The target, a cupin domain-containing protein from Undibacterium: MAIPYLQSGQVCSVLPADVATDTLQSLALFKDPHLEVIRMVLPAGKTIPPHHVNGPITIHCLAGEVAVKSEQQTYSLDAGDLQYFAGGVEHQLEAMQASVLLVSIVLIPSSAS

The starting binder, a nanobody of 119 residues: QVQLVESGGGLVQAGGSLRLSCAASGSVFNIQMMGWYRQAPGKQRELVAAIFSTGAITYADSVKGRFTISRDNAKNTVYLQMNSLKPGDTAVYYCNLWLKRGKLLYQYWGQGTQVTVSS

Computed backbone of the complex, before any changes:
């Protein structure tokens, strides 16, 4: 069953207490005009190639450990850690173990000029 | 300072076996990953196998069932047992190590060892 987007006021468990194996999937928990929040599930060794987003982004590690490379530094993002990137800052990820991330993206509207 | 010393490469006939070793020495604590990459001429370096601090193991699809990674934590040494070798496995094999220092991760590479599989 597909998990519907959260509506205003609804609650979901981002990391269910007895998270089984490969039943937990990556998905956008919701997206509105200003904010997108994503649960990312990465198996050990999974890489996300270098990329950026237009608006500010936070990456919150809920379980596991992810290596995050940006601007020639590589940081360990352990469970409980949060990392912030300004809009346009390139980053690359590699899971050092099976990991669950909560990613929040501030959406920069297209110029209406 | 960290050094990685690879051994075990060489020339082997298709269908044969080789065992690669990589010993890490120096200030080697908080190892988060040890593994093997390979690079054939004109190709990008690719992951072959890795073993993480949790004990999790990853293999490239092209080597699953033929290669086995293992580690000896007492010696800070990682091994790659390569069976049923094919000419397509011909490459320079590089040992790779990730160390953790606080919230920083550092990557180290060996010098590479040539593996050549003749038909």
């Amino acid at each position: 069953m597909a998990i519907p987007y959260l509506q205003s006021g609804q609650v979901c468990s981002v990391l269910p207490a007895d998270v089984a194996t490969d039943t937990l999937q990556s998905l956008a928990l919701f997206k509105d005009p200003h904010l997108e929040v994503i649960r990312m599930v990465l198996p050990a060794g999974k890489t996300i190639p270098p990329h950026h987003v237009n608006g500010p982004i936070t990456i919150h590690c809920l379980a596991g450990e992810v290596a995050v490379k940006s601007e020639q530094q590589t940081y360990s993002l352990d469970a409980g850690d949060l990392q912030y990137f300004a809009g346009g800052v390139e980053h690359q990820l590699e899971a050092m173990q099976a990991s669950v991330l909560l990613v929040s993206i501030v959406l920069i509207p297209s110029s209406a000029s | 300072q960290v050094q990685l010393v690879e051994s075990g490469g060489g020339l082997v006939q298709a269908g044969g076996s080789l065992r690669l070793s990589c010993a890490a020495s120096g200030s080697v604590f908080n190892i988060q990953m040890m593994g093997w990459y390979r690079q054939a001429p004109g190709k990008q370096r690719e992951l072959v196998a890795a073993i993480f601090s949790t004990g999790a193991i990853t293999y490239a699809d092209s080597v699953k069932g033929r290669f086995t990674i293992s580690r000896d934590n007492a010696k800070n040494t990682v091994y790659l047992q390569m069976n049923s070798l094919k000419p397509g496995d011909t490459a320079v094999y590089y040992c790779n190590l990730w160390l953790k220092r606080g919230k920083l991760l550092y990557q180290y590479w060996g010098q590479g060892t040539q593996v050549t599989v003749s038909s």

The site lay mostly on target strands, taking in Gly45, Ala67, Gln73 to Ser76 and the acidic Glu65, Asp78, Asp81 and Glu94, with Ala44, Met96 and Gln97 in loops. Residues are numbered sequentially along each chain, without an antibody scheme.

At the start, the binder's CDR3 ran along target Thr74 to Ser76, making backbone hydrogen bonds through Lys103 and Leu105 and salt bridges through Lys100 and Lys103. CDR2 lay against target Ala44, Gly45, Met96 and Gln97, while Gln32 in CDR1 hydrogen-bonded to target Glu65. All structures here were predicted, and every binding outcome was computed from them rather than measured.

## Step 1: M33K

The predicted call for M33K was that binding went up. The binder's Met33 had only grazed target Met96. Lys33 rested against that residue and formed a salt bridge with target Glu94. Lysine probably suited the spot because its hydrocarbon stem can lie on a nonpolar neighbour while its charged tip reaches an acid. This design became the running best.

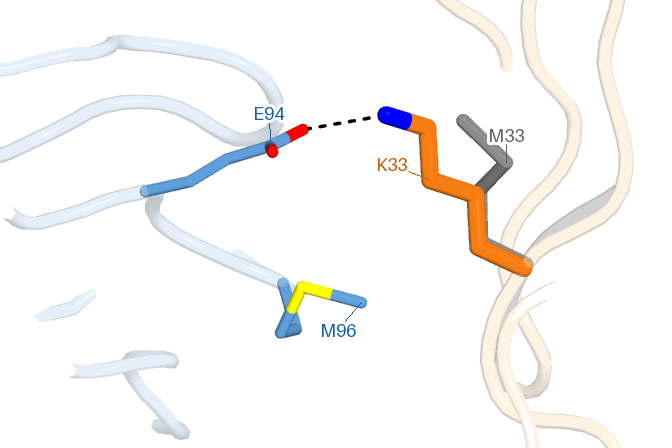
M33K beside target Glu94 and Met96, with the old side chain gray, the new one orange and target residues blue. These views use one predicted model apiece and draw its polar contacts as dashes; a bond that most other predictions lack is treated as absent in the text.

## Step 2: K103R

For the binder carrying K103R, predicted association with the target was on par with the running best. Arg103 kept the backbone hydrogen bond to target Ser76 and the salt bridge to Asp81, but lost the bridge to Asp78. A positive charge reaching Asp81 seemed to be enough. Lys103 stayed.

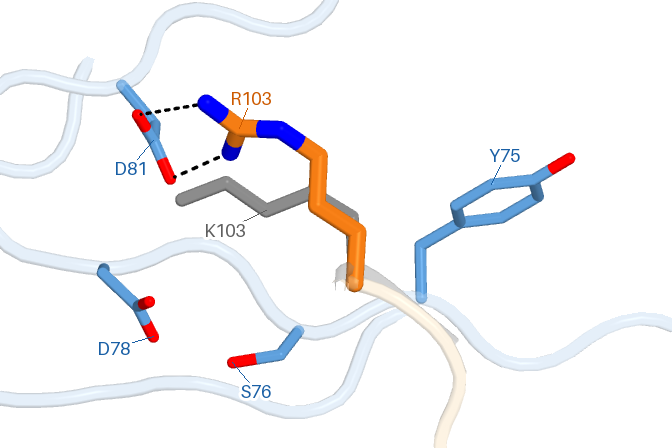
K103R with target Tyr75, Ser76, Asp78 and Asp81.

## Step 3: T54I/T58L/L105D

Status of T54I/T58L/L105D: modelled affinity diminished versus the running best. The binder's Ile54 still touched target Gln97, and Leu58 settled against target Gly45. Asp105 kept the leucine's backbone hydrogen bond but lost its contacts with target Ala67 and Tyr75, and placed a negative charge near Glu65. Binder Lys100 also lost its hydrogen bond to target Ser76. Repulsion was a plausible cause, though L105D was not tested alone. None of the three was kept.

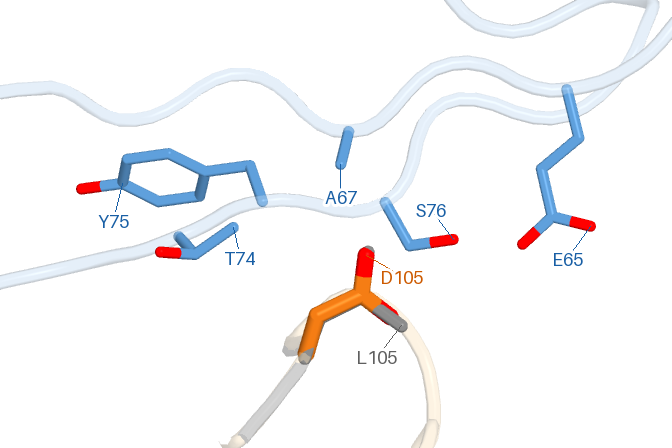
L105D with target Glu65, Ala67 and Thr74 to Ser76.

## Step 4: Q32Y/F52L/L105W

Q32Y/F52L/L105W was predicted to make a far looser binder than the running best. The variant could not be placed reliably on the target, so there were no new contacts to read. Tryptophan may have been too bulky where Leu105 had fitted against target Ala67 and Thr74 to Ser76, but either other substitution could have contributed. The set was dropped.

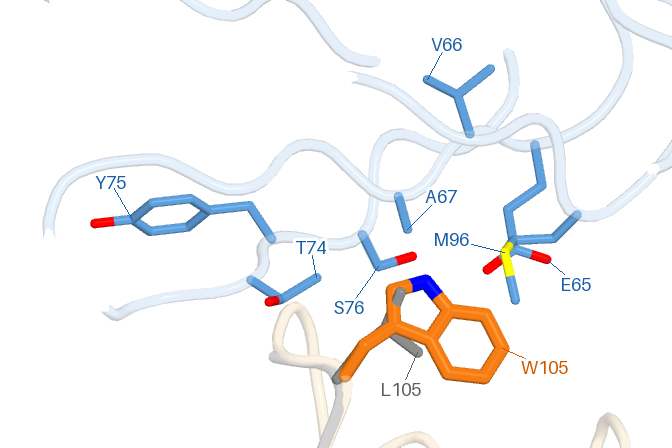
L105W among target Glu65 to Ala67, Thr74 to Ser76 and Met96.

## Step 5: K103F

K103F was a predicted loss for binding. Phe103 preserved the backbone hydrogen bond with target Ser76, which needs no particular side chain, but its uncharged ring could not form salt bridges with Asp78 and Asp81. Together with the tolerated arginine, this suggested that positive charge mattered here. Lys103 was retained.

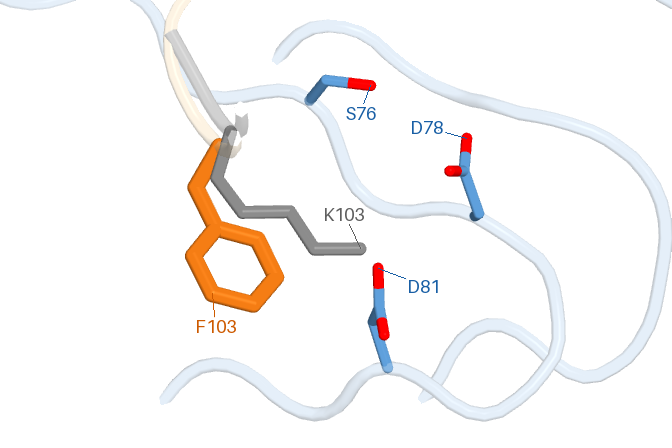
K103F with target Ser76, Asp78 and Asp81.

## Step 6: K33H/K103L

Here K33H/K103L was examined, and computed binding was greatly diminished. The binder's His33 stayed against target Met96 without bridging to Glu94, and Leu103 kept only the backbone bond to target Ser76. Histidine is shorter than lysine and mostly neutral, so the pair probably suffered from losing charge pairing in separate parts of the site. Neither was carried forward.

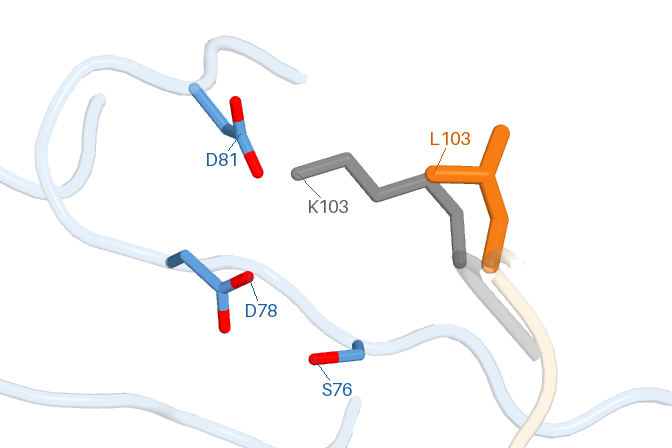
K103L with target Ser76, Asp78 and Asp81.

## Step 7: F29Y/F52Y/K100R

For F29Y/F52Y/K100R, the call was that predicted binding rose. Binder position 29 had no steady target contact before or after. Tyr52 kept the ring's contacts with target Gly45 and Met96 and added a hydrogen bond to Glu94. Arg100 reproduced the lysine's salt bridges to target Glu65 and Asp78 and its hydrogen bond to Ser76. The bond to Glu94 was the visible addition, but some packing was lost elsewhere, and no single substitution could be credited. All three entered the running best.

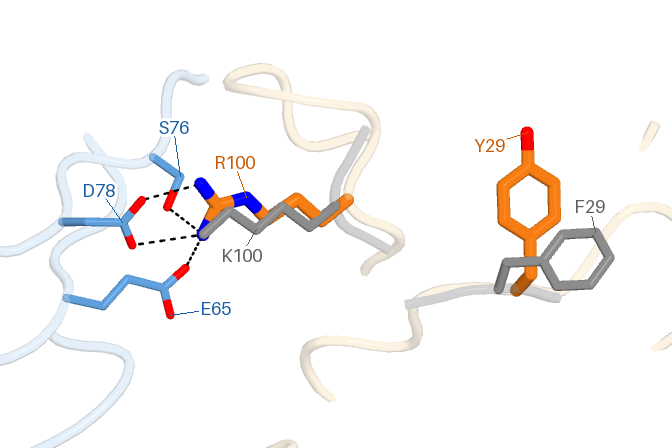
K100R and F29Y, with target Glu65, Ser76 and Asp78.

## Step 8: T54I/R100Y/L104H

For the binder carrying T54I/R100Y/L104H, modelled association was strongly disfavored relative to the running best. Ile54 and His104 maintained the contacts with target Gln97 and Tyr75, respectively. Tyr100 hydrogen-bonded to target Glu65, but the arginine's salt bridges to Glu65 and Asp78 were gone. Removing a positive charge between these acids was the likeliest cause, although the other substitutions may have shared in it. The running best stood.

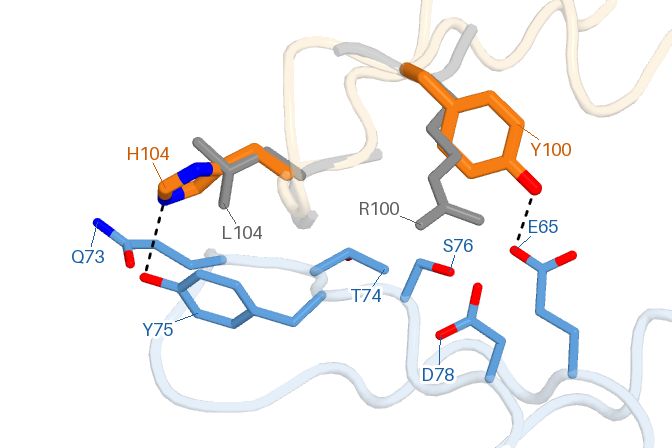
R100Y and L104H with target Glu65, Gln73 to Ser76 and Asp78.

## Step 9: Y52F/T54V

Status of Y52F/T54V: predicted affinity held level with the running best. Each substitution removed a hydroxyl from the binder. Phe52 lost the hydrogen bond to target Glu94 but lay against Gly45, Glu94 and Met96, while Val54 still met target Gln97. This suggested that the ring mattered more than its hydroxyl, and cast doubt on that hydrogen bond as the explanation for step 7. Tyr52 and Thr54 stayed.

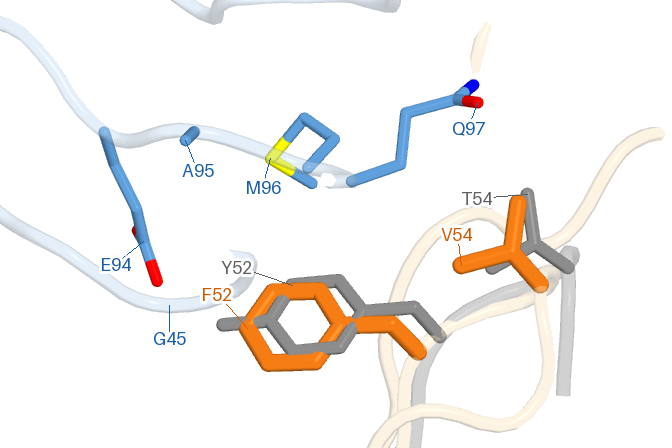
Y52F and T54V with target Gly45 and Glu94 to Gln97.

## Step 10: R100K

R100K was expected to make the binder neither tighter nor looser than the running best. Lysine, like arginine, bridged to target Glu65 and Asp78 and hydrogen-bonded to Ser76, so either long, positive side chain appeared to serve. The contacts therefore left the gain in step 7 without a clear source. Arg100 remained.

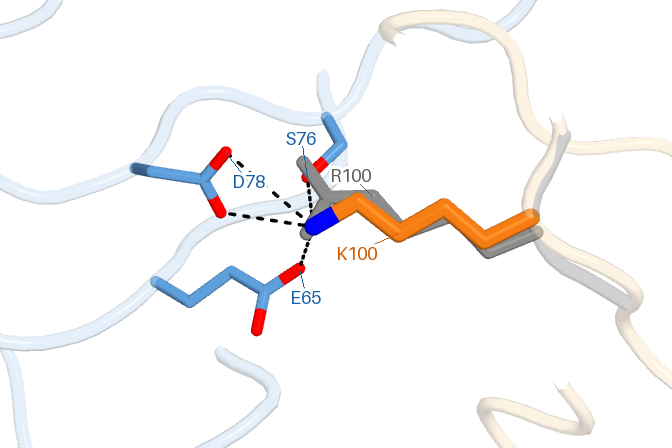
R100K with target Glu65, Ser76 and Asp78.

## Step 11: Q32L

Q32L was a loss for computed binding. The binder's Gln32 had hydrogen-bonded to target Glu65 and touched Met96. Leu32 touched both but offered no hydrogen bond, and binder Arg100 lost its hold on target Ser76. Covering a carboxylate without supplying a polar partner is usually costly, which may explain the result. Leucine was not adopted.

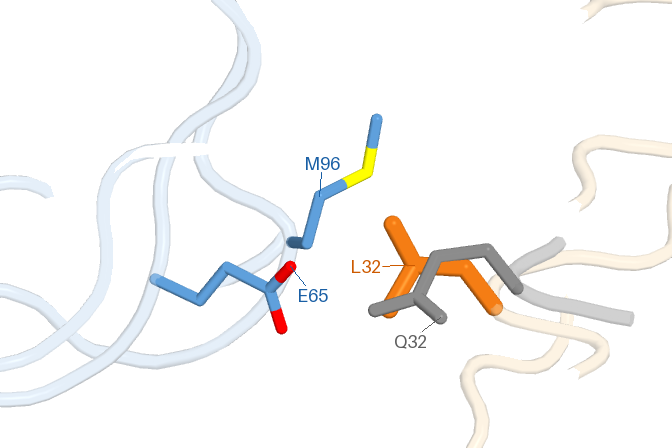
Q32L with target Glu65 and Met96.

## Step 12: K33V/L104N

This step examined K33V/L104N, which sharply diminished predicted binding. Val33 reached target Met96 but gave up the salt bridge with Glu94. The small, polar Asn104 only brushed target Thr74 and Tyr75, whereas leucine had rested against that tyrosine. Lost charge pairing and lost nonpolar contact could both have contributed, and the pair was discarded.

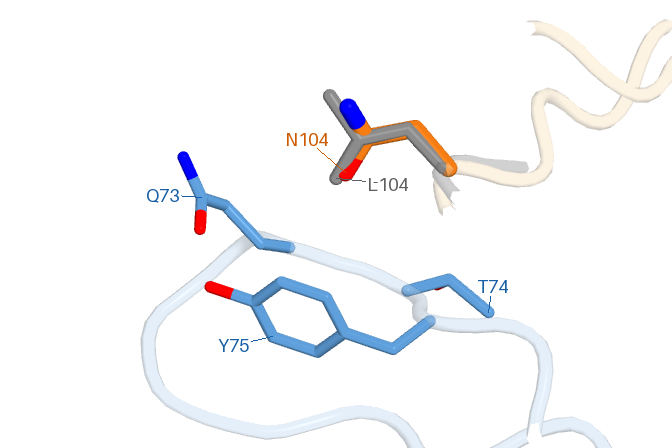
L104N with target Gln73, Thr74 and Tyr75.

## Step 13: Y52I

The predicted call for Y52I was that binding went down. Ile52 touched target Gln97, losing the tyrosine's contacts with Gly45, Glu94 and Met96, and binder Thr54 came away from Gln97. A new hydrogen bond from binder Tyr37 to target Glu94 apparently did not compensate. Since phenylalanine had been tolerated, a flat ring probably fitted this surface better than a branched chain. Tyr52 was kept.

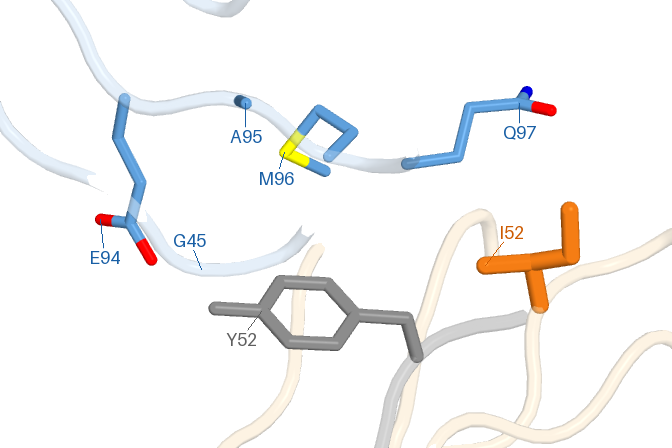
Y52I with target Gly45 and Glu94 to Gln97.

## Step 14: Y52N/R100E

For the binder carrying Y52N/R100E, computed association was heavily disfavored relative to the running best. Asn52 made no lasting contact with the target. Glu100 put a negative charge beside target Glu65 and Asp78, where arginine had formed salt bridges. The missing ring and the switch from attraction to repulsion probably both hurt, and neither substitution was retained.

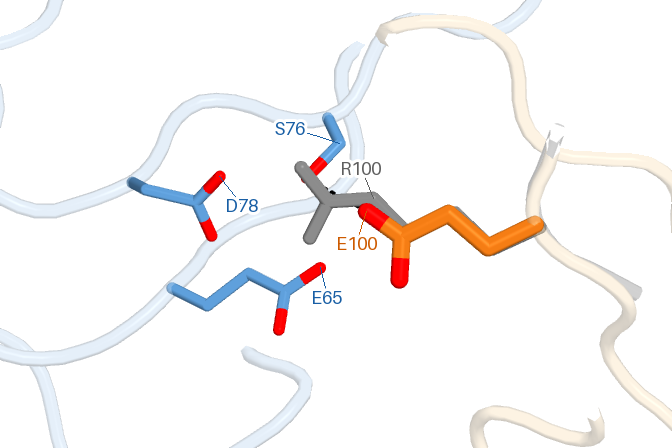
R100E with target Glu65, Ser76 and Asp78.

## Step 15: Q32R/W98I

Status of Q32R/W98I: predicted affinity improved over the running best. The binder's Arg32 formed a salt bridge with target Glu65 in place of the glutamine's hydrogen bond. Its Ile98, smaller than tryptophan, kept contact with target Met96 but not Ala67, while binder Lys33 and Tyr52 gained packing against target Glu94. Added charge pairing was an appealing explanation, but the substitutions were not tested separately. Both joined the running best.

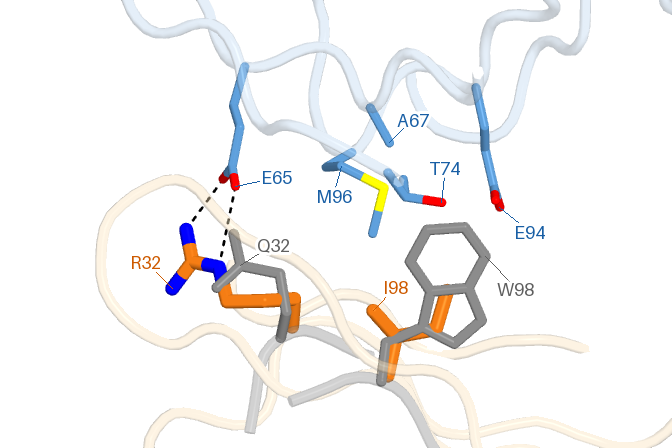
W98I and Q32R with target Glu65, Ala67, Thr74, Glu94 and Met96.

## Step 16: K33I

K33I was predicted to leave the binder far looser than the running best. Ile33 lay against target Met96, losing the lysine's packing and salt bridge with Glu94, and binder Ile98 lost its contact with Met96. As a lone substitution, this supported the reading of step 1: nonpolar contact at position 33 seemed a poor replacement for a charge reaching Glu94. Lys33 stayed.

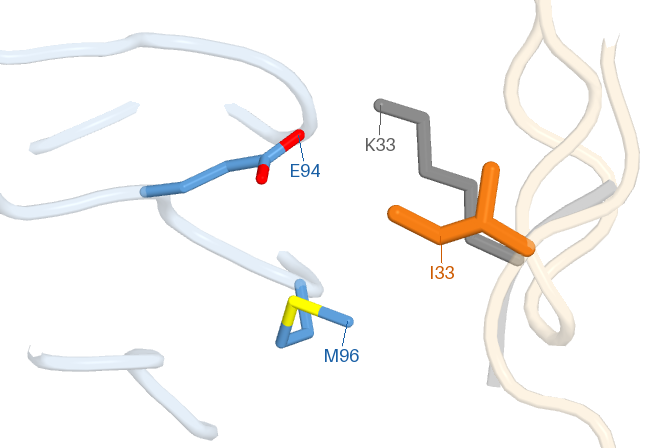
K33I with target Glu94 and Met96.

## Step 17: Y52D/K103Y

Y52D/K103Y was a large predicted loss for binding. No trustworthy bound arrangement emerged, so any explanation rested on the earlier contacts. Asp52 would have replaced a ring with a negative charge near target Glu94, and Tyr103 would have removed the charge paired with target Asp78 and Asp81. Both were set aside.

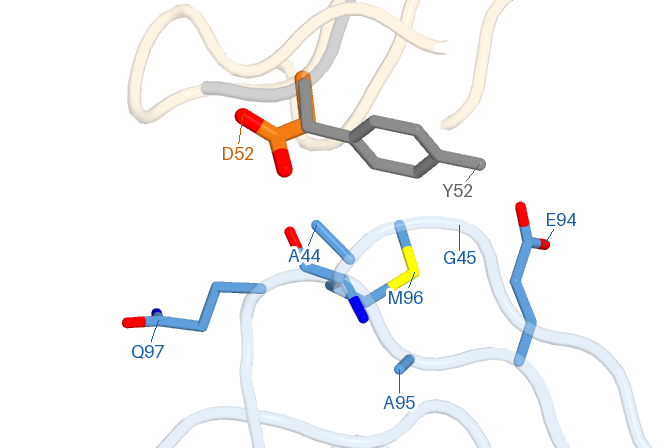
Y52D, with the variant laid onto the earlier design's pose, beside target Ala44, Gly45 and Glu94 to Gln97.

## Step 18: R100L/K103N/L104Y

Here R100L/K103N/L104Y was examined, and modelled binding fell steeply. The binder's Leu100 scarcely reached target Ser76, and Asn103 kept only its backbone bond to that residue. Tyr104 touched target Gln73 as well as Tyr75, but the broader contact apparently could not offset the loss of CDR3's salt bridges to Glu65, Asp78 and Asp81. The running best was unchanged.

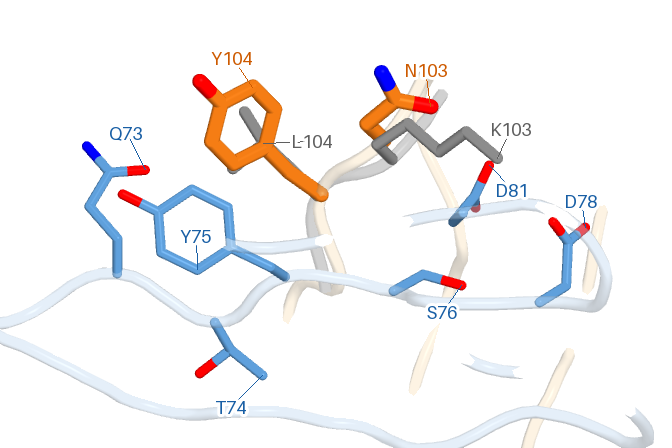
K103N and L104Y with target Gln73 to Ser76, Asp78 and Asp81.

## The final design

The best design overall: QVQLVESGGGLVQAGGSLRLSCAASGSVYNIRKMGWYRQAPGKQRELVAAIYSTGAITYADSVKGRFTISRDNAKNTVYLQMNSLKPGDTAVYYCNLILRRGKLLYQYWGQGTQVTVSS

It carried F29Y/Q32R/M33K/F52Y/W98I/K100R, gathered in steps 1, 7 and 15. It was predicted to bind far better than the starting nanobody, and its interface was modelled with confidence.

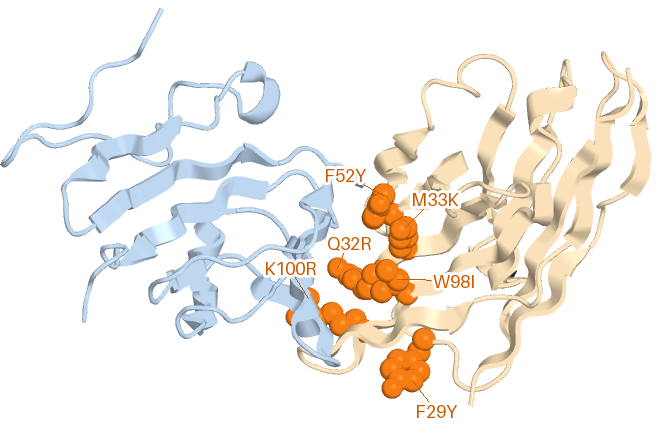
The whole final complex, with the target pale blue, the binder pale orange and side chains that differ from the start as orange spheres.

## What this target wants

Above all, the predictions favored long, positive side chains facing the target's acids. The clearest case was binder Lys33 opposite target Glu94. Lysine or arginine served at position 100, by target Glu65 and Asp78, and at 103, by target Asp81. Position 32 favored a polar partner for target Glu65, with arginine in the best design, though it arrived together with Ile98.

Around these charges, the predictions favored an aromatic ring, tyrosine or phenylalanine, at binder position 52 over target Gly45 and Met96. The best design also kept Leu104 and Leu105 against the target's Thr74 to Ser76 strand, along with the backbone hydrogen bonds from positions 103 and 105. Those leucines were only changed alongside other residues, so their individual importance was less certain.

The changes to avoid, on these predictions, were neutral residues at binder positions 33, 100 or 103, a nonpolar residue at 32, and loss of the ring at 52. Every variant with an acid at 52, 100 or 105 also fared worse, as might be expected so close to the target's own negative charges.